# Fitting a helical minibinder to a DUF4440 protein

Let's begin with the surface our binder covers. The target is a DUF4440 domain-containing protein from Enterobacteriaceae, and the site runs from an exposed helix and the loop after it, across strands and loops bearing a pair of arginines, to a proline- and methionine-containing loop near the end of the chain.

Here is the target: MTRELLALLMHNEQKLHHRETRSQRSSLEKLLHQDFFEIGRSGQRYDREHVISALIVETSGQEIHSSDFALSVLDDTCVLLTYRSYTVDQQGGIGRQTLRTSLWVKSTNEPTDWQMRFHQGTPQMPETTNTSDRDFS

And here is the starting minibinder, 65 residues long: MNYTLEQLEFRIKHASDELQVLRYLILDGMLPPGSKEWNYWLREFRAVKKEYDALMRQYNEKAAQ

Backbone model:
């Protein structure tokens, strides 16, 4: 059950990174709880409508990658999901690295549906243990 | 793409908010100039500035009708 839930929520998080999902308001409205809010990379708070409107705008062609997903079950209707997101340039350099935290809650109206209630992204400089040593110039 | 002025404005605000923090990190003297950290955040600043400038161009073109 926990492994299946992790796979579902990983999939839902990755939908928010994909251009196709981000371009359709109805898709975003299904994933985001009515009371959703975000603390962005700047430390600013954005409400649901602000986030939906901003996510629709495509600005970059770089693919967003995500890894290191970990699920913490708080109760049967509320879970904490943590992971890392980043981009990779043509030389393999890591950019836009963000430690991300999402709170997901289960809908009572559709018992198998989960919606994101809260998201926070914290910018983090990549560690120097990969080929990205030359990327810091 | 046919984004509304409101959609562009919200996206611009995200970029502008990031630039404010990145400018603070780079200019406040908390990071030694030329250090690995300084160079990383400077590259991040330049990337966000490029996105911000492109968004502003779109906004201005649409606002001018």
């Amino acid at each position: 059950m926990t492994r299946e839930l992790l796979a579902l929520l990983m999939h839902n998080e990755q939908k928010l990174h994909h251009r196709e999902t981000r371009s359709q308001r109805s898709s975003l409205e299904k994933l985001l709880h009515q009371d959703f809010f975000e603390i962005g990379r700047s430390g600013q708070r954005y409400d649901r409508e602000h986030v939906i409107s901003a996510l629709i705008v495509e600005t970059s062609g770089q693919e967003i990658h995500s890894s290191d997903f970990a699920l913490s079950v708080l109760d049967d209707t509320c879970v904490l999901l943590t992971y890392r997101s980043y981009t990779v340039d043509q030389q393999g350099g890591i950019g836009r690295q963000t430690l991300r935290t999402s709170l997901w809650v289960k809908s009572t109206n559709e018992p198998t549906d989960w919606q994101m209630r809260f998201h926070q992204g914290t910018p983090q400089m990549p560690e120097t243990t990969n080929t990205s040593d030359r990327d810091f110039s | 793409m046919n984004y509304t002025l409101e959609q562009l404005e919200f996206r611009i605000k995200h970029a502008s908010d990031e630039l404010q923090v990145l400018r603070y990190l780079i200019l406040d003297g908390m990071l030694p100039p030329g250090s690995k950290e300084w160079n990383y955040w400077l590259r991040e600043f330049r990337a966000v500035k490029k996105e911000y400038d492109a968004l502003m161009r779109q906004y201005n073109e649409k606002a001018a009708q």

The binder's first helix lies along the target from His50 to Thr59 and continues toward Arg41. Its second helix meets the target's Arg96 and the loop around Met125. Every structure and outcome we discuss is computed, with no laboratory measurement of affinity behind it. In each round, we make one or two swaps in the binder and compare the result with the current lead, the best design so far.

## Round 1: Gln7Tyr + Val48Trp

We start with Gln7Tyr + Val48Trp, which is predicted to bind far worse. Gln7, on the first helix, rests against the target's Ser53, while Val48, on the second, just grazes the target's Arg96. With both replaced by aromatics, the binder cannot be placed reliably. Crowding is plausible, but we can't assign it to either swap. We keep the starting design.

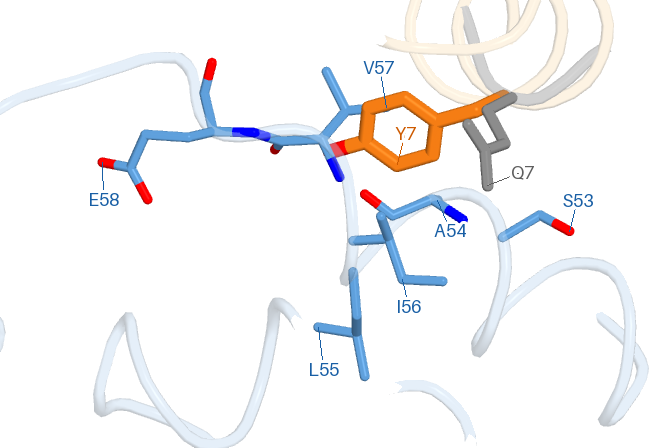
Gln7Tyr is laid onto the earlier pose near target residues Ser53 to Glu58, with the old side chain gray, the new one orange and the target's residues blue. The close-ups each come from a single predicted structure, whose polar contacts are dashed; the text counts only contacts that most of the models share.

## Round 2: Gln7Glu + His14Met

Gln7Glu + His14Met is expected to help. Glu7 stays against the target's Ser53 and adds a salt bridge to its Arg25. Farther along the first helix, His14 touches the target's Tyr46 and hydrogen-bonds to its His50. Methionine gives up that bond, keeps both neighbors and also reaches the target's Val51 and Ala54, as a flexible, nonpolar side chain can. Elsewhere, binder Arg11 loses its hydrogen bond to target Thr59.

Either the charge pairing or the wider packing could explain the gain. Both swaps go into the current lead.

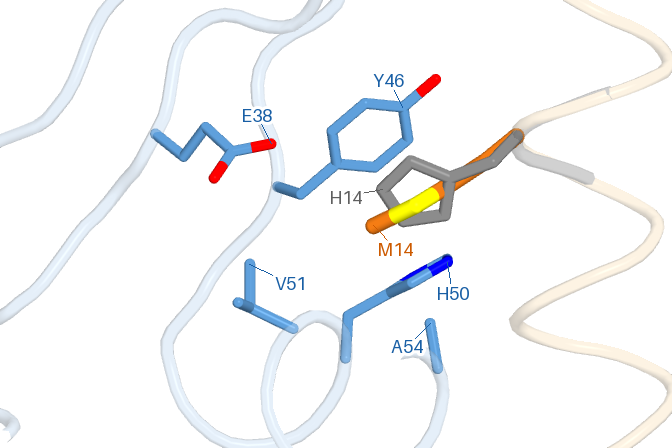
His14Met is shown among the target's Tyr46, His50, Val51 and Ala54.

## Round 3: Glu18Ser + Glu51Ile

With Glu18Ser + Glu51Ile, the design ranks far worse. In the current lead, Glu18 on the first helix forms salt bridges with the target's Arg41 and Arg96, and Glu51 on the second hydrogen-bonds to its Thr59. Serine is short and neutral, and isoleucine's side chain cannot hydrogen-bond. Losing those polar links may be why no trustworthy pose emerges. We keep neither swap.

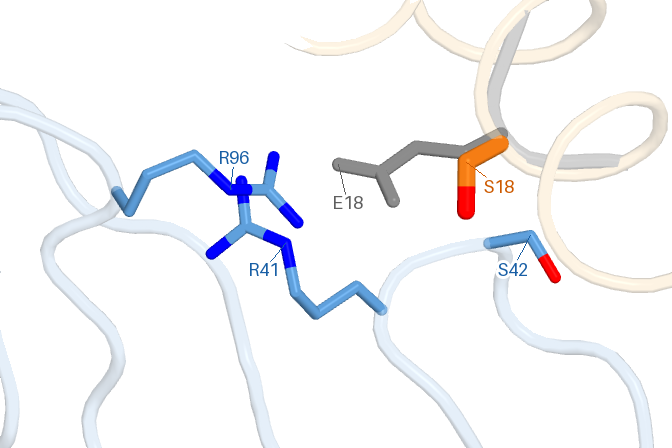
Glu18Ser is laid onto the earlier pose beside the target's Arg41, Ser42 and Arg96.

## Round 4: Phe10Ala

Phe10Ala is predicted to boost binding. Phe10, on the first helix, leans on the target's His50 and Ser53, with a hydrogen bond from its own backbone to that histidine. Alanine preserves all of this and also touches the target's Ala54. A reasonable inference is that a small methyl group lets the two helices sit together more comfortably than a ring does. Ala10 joins the current lead.

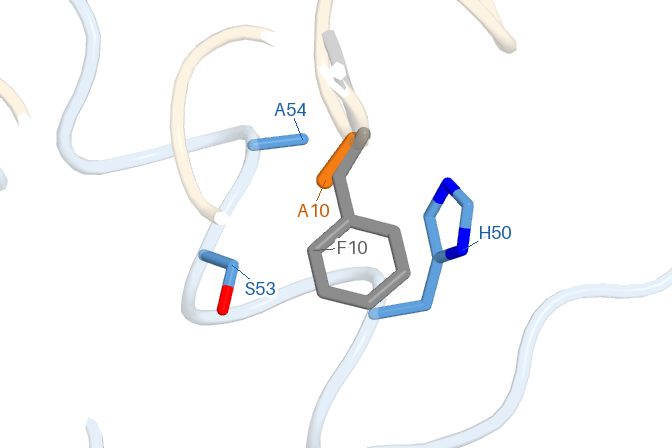
Phe10Ala appears with the target's His50, Ser53 and Ala54.

## Round 5: Tyr3Arg + Arg11Leu

Tyr3Arg + Arg11Leu is expected to hurt badly. Tyr3, in the binder's opening loop, lies across the target's Ile56, Val57 and Glu58 and hydrogen-bonds to the backbone of that glutamate. Arginine loses these contacts and brings a positive charge near the target's Arg25. Leu11 keeps Arg11's contacts with target Ala54 and Val57 and adds Glu58. Repulsion may contribute, though the leucine could share the blame. We drop both.

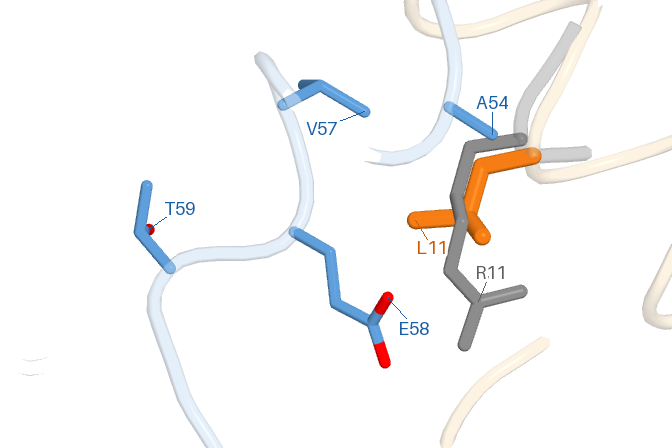
Arg11Leu is shown near the target's Ala54, Val57, Glu58 and Thr59.

## Round 6: Glu44Lys

Glu44Lys ranks about the same as the current lead. From the second helix, Glu44 forms a salt bridge with the target's Arg41 and a hydrogen bond to the backbone of its Arg96. Lysine reverses the charge and finds no lasting partner, and the binder takes a different pose. The lost contacts don't explain the unchanged ranking. Glu44 stays.

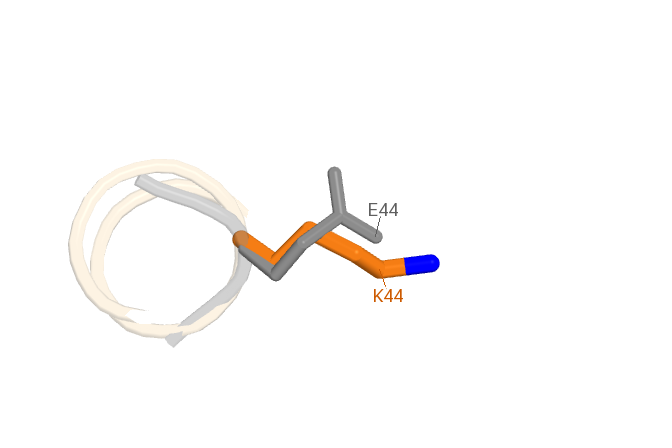
Glu44Lys is shown with the old binder laid onto the new pose and no target residue near enough to draw.

## Round 7: Glu37Gln

Glu37Gln is expected to make little difference. At this second-helix position, both side chains rest on the target's Met125, a nonpolar neighbor that presumably has no need of the charge. The binder's Arg11 and Glu51 pick up contact with target Thr59 without evident benefit, so the current lead stands.

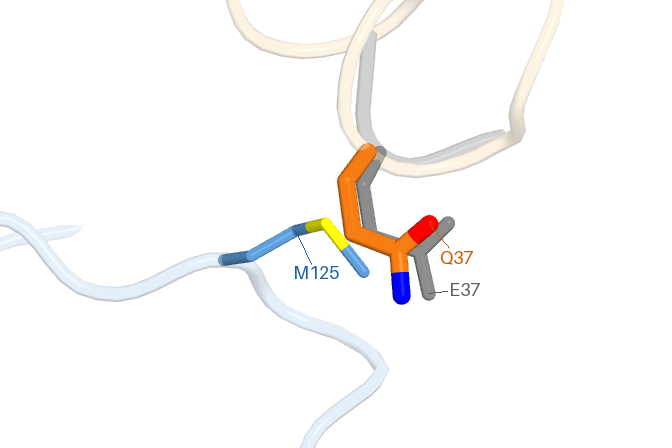
Glu37Gln sits beside the target's Met125.

## Round 8: Met1Asp + Tyr3Met

After Met1Asp + Tyr3Met, predicted binding is about level. Met1 only brushes the target's Arg19, whereas Tyr3 holds its stretch from Ile56 to Glu58. Neither replacement keeps a stable contact, and the pose changes. So a design can lose Tyr3 and hold its rank, at least in another arrangement. We carry neither swap forward.

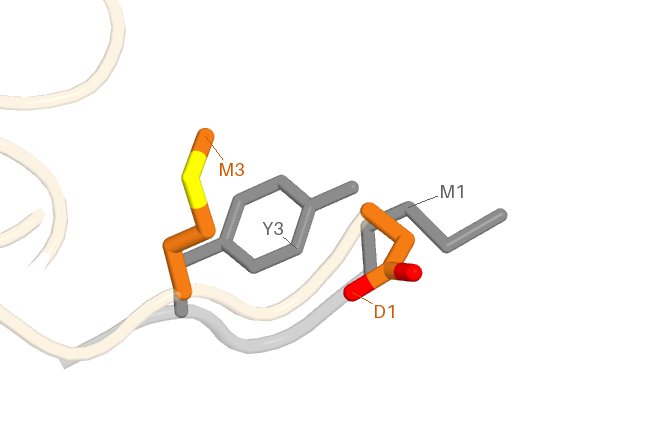
Met1Asp + Tyr3Met is shown with the old binder laid onto the new pose and no target residue within drawing range.

## Round 9: Asp17Asn + Glu18Met

Asp17Asn + Glu18Met is predicted to diminish binding sharply. Asp17 touches the target's Gln44 and hydrogen-bonds to its Tyr46, right beside Glu18's bridges to the arginine pair. The swaps remove two negative charges from the first helix, and the binder's placement becomes uncertain. This is another large setback involving Glu18, which points to its charge without isolating it. Both acids stay.

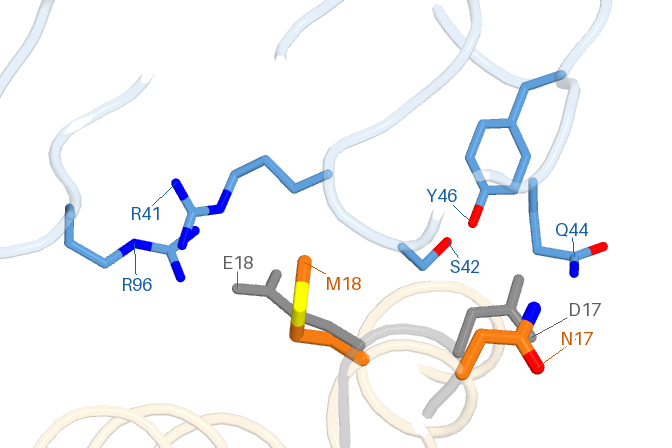
Asp17Asn + Glu18Met is laid onto the earlier pose near the target's Arg41, Gln44, Tyr46 and Arg96.

## Round 10: Arg43Asn

Arg43Asn leaves the ranking essentially where it is. The long Arg43 reaches from the second helix to hydrogen-bond with the backbone of target Ile94, while the shorter asparagine makes no consistent contact. Binder Glu51 gains contact with target Thr59. The lost bond seems either minor or compensated, and we stay with the current lead.

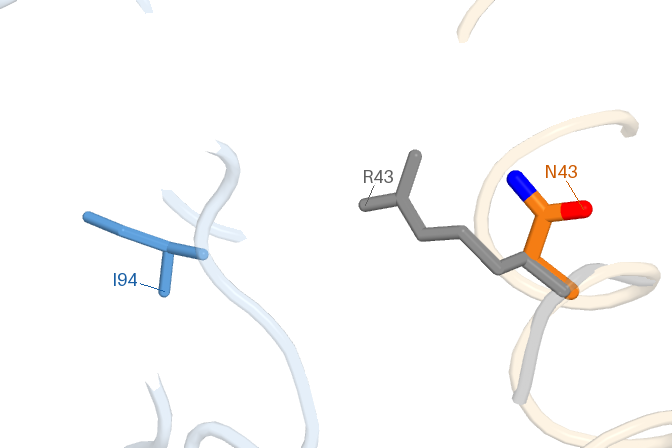
Arg43Asn is shown with the target's Ile94.

## Round 11: Glu37Asp

Glu37Asp is predicted to bind about as well as the current lead. Aspartate keeps the charge on a shorter side chain, and contact with the target's Met125 gives way to a hydrogen bond with its Ser60. That new partner comes with a different pose, so we can't read this as a purely local exchange. We keep Glu37.

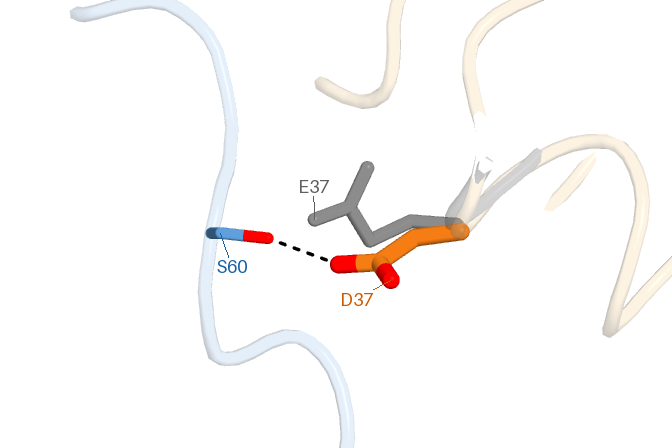
Glu37Asp appears by the target's Ser60, with the old binder laid onto the new pose.

## Round 12: Lys13Arg

Lys13Arg is expected neither to help nor to hurt. Both positive side chains lean from the first helix onto the target's His50. Elsewhere, binder Arg11 comes near the like-charged target Arg22, and binder Glu51 meets target Thr59. With no net gain, the swap is left behind.

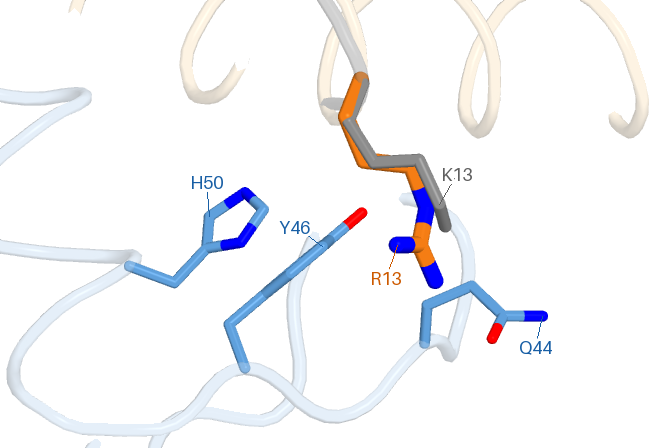
Lys13Arg is shown near the target's Gln44, Tyr46 and His50.

## Round 13: Lys13Glu

Lys13Glu ranks level with the current lead too. Like lysine, glutamate touches the target's His50, so this contact appears indifferent to the sign of the charge. Binder Glu51 gains contact with target Thr59, while binder Glu44 stops resting against target Arg96. Lys13 remains.

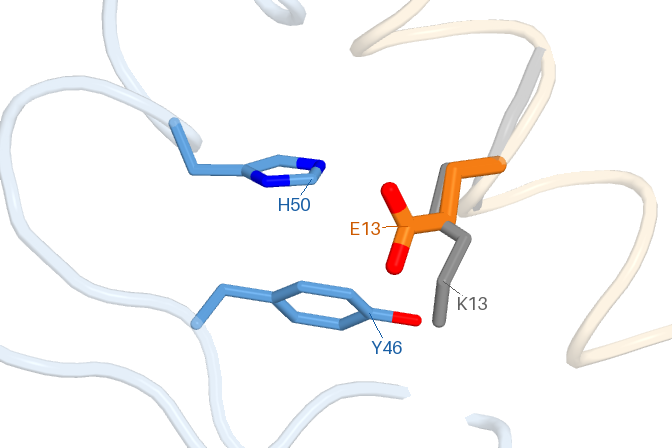
Lys13Glu appears with the target's Tyr46 and His50.

## Round 14: Met14Leu + Glu18Asp

Met14Leu + Glu18Asp is predicted to bind worse. Branched leucine keeps the target's Tyr46 and Ala54 but loses its His50 and Val51. Aspartate, one carbon shorter than glutamate, only skims the target's Arg41, Ser42 and Arg96, and the salt bridges disappear.

Binder Arg11 gains contact with target Thr59, and binder Tyr40 hydrogen-bonds to the backbone of target Arg96, but these don't make up the difference. Reach may matter as well as charge, though we can't separate the swaps. We take neither.

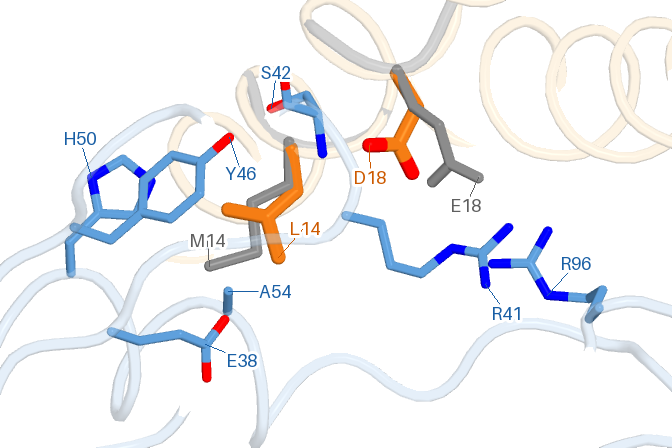
Met14Leu + Glu18Asp is shown among the target's Arg41, Tyr46, His50, Ala54 and Arg96.

## Round 15: Glu7Met + Val21Gln

Glu7Met + Val21Gln has little effect on predicted binding. In the current lead, Glu7 lies against the target's Ser53 and Ile56, its earlier salt bridge no longer evident, and methionine covers the same spot. Farther down the first helix, Gln21 loosens Val21's contact with target Ser42. This suggests that position 7 can do without a negative charge. The current lead is unchanged.

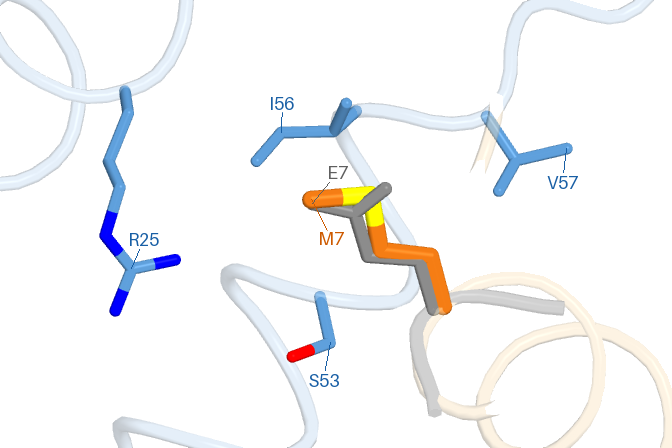
Glu7Met is shown near the target's Arg25, Ser53, Ile56 and Val57.

## Round 16: Tyr40Val + Trp41Leu

Tyr40Val + Trp41Leu is expected to hurt. On the second helix, Tyr40 covers the target's Met125 and Pro126, and Trp41 spans its Pro123, Gln124 and Met125. Both smaller replacements lose their hold, and the pose changes. Broad rings pack well against proline and methionine, so being nonpolar is probably not enough here. We retain both aromatics.

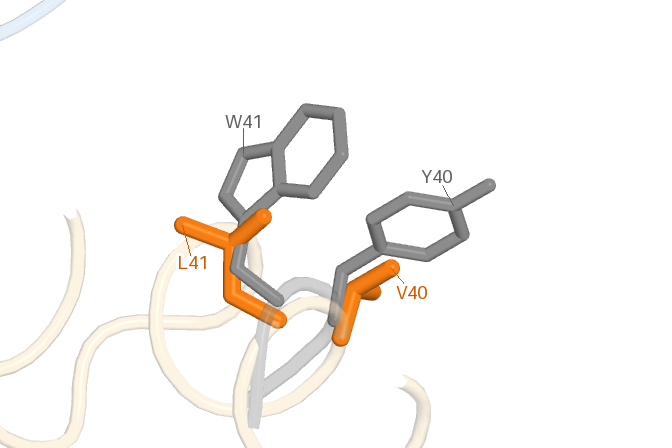
Tyr40Val + Trp41Leu is shown with the old binder laid onto the new pose and no target residue close enough to include.

## Round 17: Val21Ala

With Val21Ala, the ranking hardly moves. Alanine still meets the target's Ser42, so valine's extra bulk seems unnecessary. The binder's Arg11 and Tyr40 gain contacts with target Thr59 and Thr129, respectively, but the current lead keeps its place.

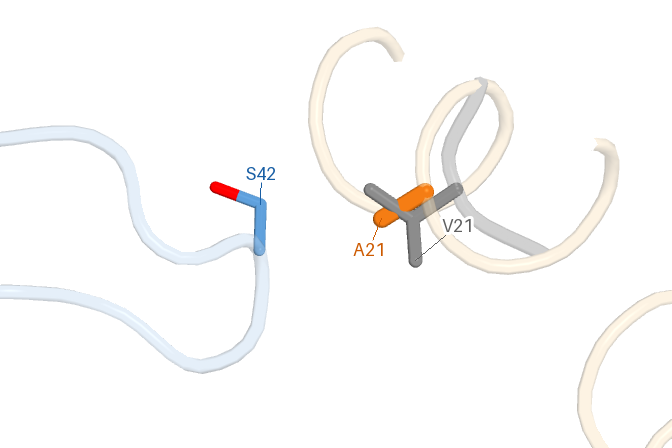
Val21Ala sits next to the target's Ser42.

## Round 18: Met14Glu

Met14Glu is predicted to bind roughly as well as the current lead. Methionine nestles among the target's Tyr46, His50, Val51 and Ala54, while glutamate has no persistent contact and the binder sits differently. A charge may suit that largely nonpolar patch poorly, but the contacts don't tell us why the ranking holds. We keep Met14.

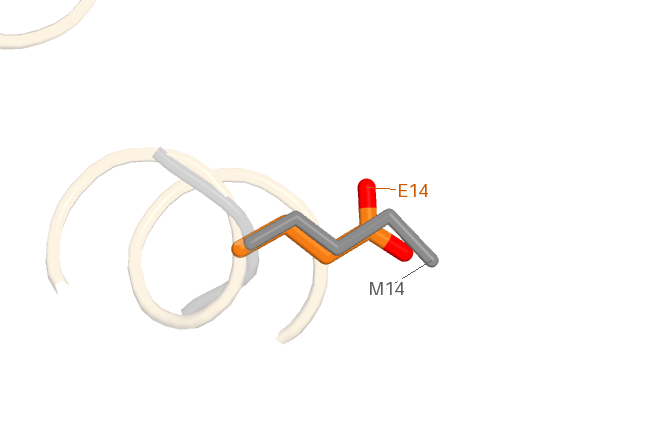
Met14Glu is shown with the old binder laid onto the new pose and no target residue near enough to appear.

## Gln7Glu + Phe10Ala + His14Met

Our best design combines the swaps from rounds 2 and 4. It is predicted to bind far better than the start, and its interface is modelled with confidence.

Here is its sequence: MNYTLEELEARIKMASDELQVLRYLILDGMLPPGSKEWNYWLREFRAVKKEYDALMRQYNEKAAQ

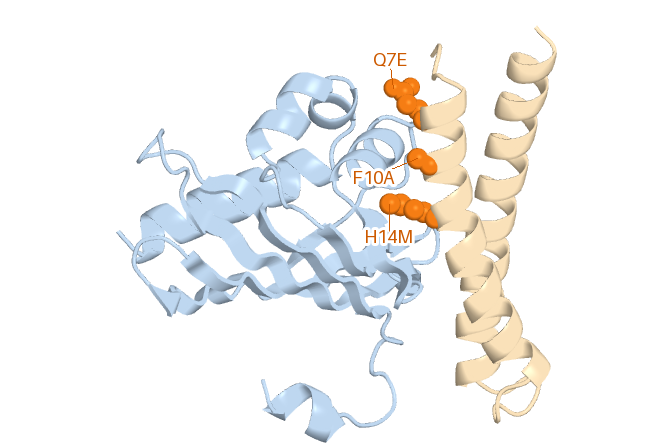
The whole complex has the target in pale blue and the binder in pale orange, with Gln7Glu, Phe10Ala and His14Met as orange spheres.

So what does this target want? The predictions favor glutamate at binder position 18, with the charge and length to bridge the target's Arg41 and Arg96, and aromatics at 40 and 41 against its Met125 loop. Both lessons rest on paired swaps. Against the target's His50 helix, they favor a small residue at binder position 10, the only gain traced to a single swap.

In the leading pose, binder Met14 supplies flexible nonpolar packing, and Tyr3, Asp17 and Glu44 add hydrogen bonds, although designs lacking Met14, Tyr3 or Glu44 can rank as well in other poses. Binder positions 7, 13, 21, 37 and 43 each tolerate some change.

The predictions argue against bulky aromatics at binder positions 7 and 48 together, and against the combination that puts arginine near the target's Arg25. They also disfavor every pair of swaps that shortens or neutralizes the binder's Glu18, or strips the rings from Tyr40 and Trp41.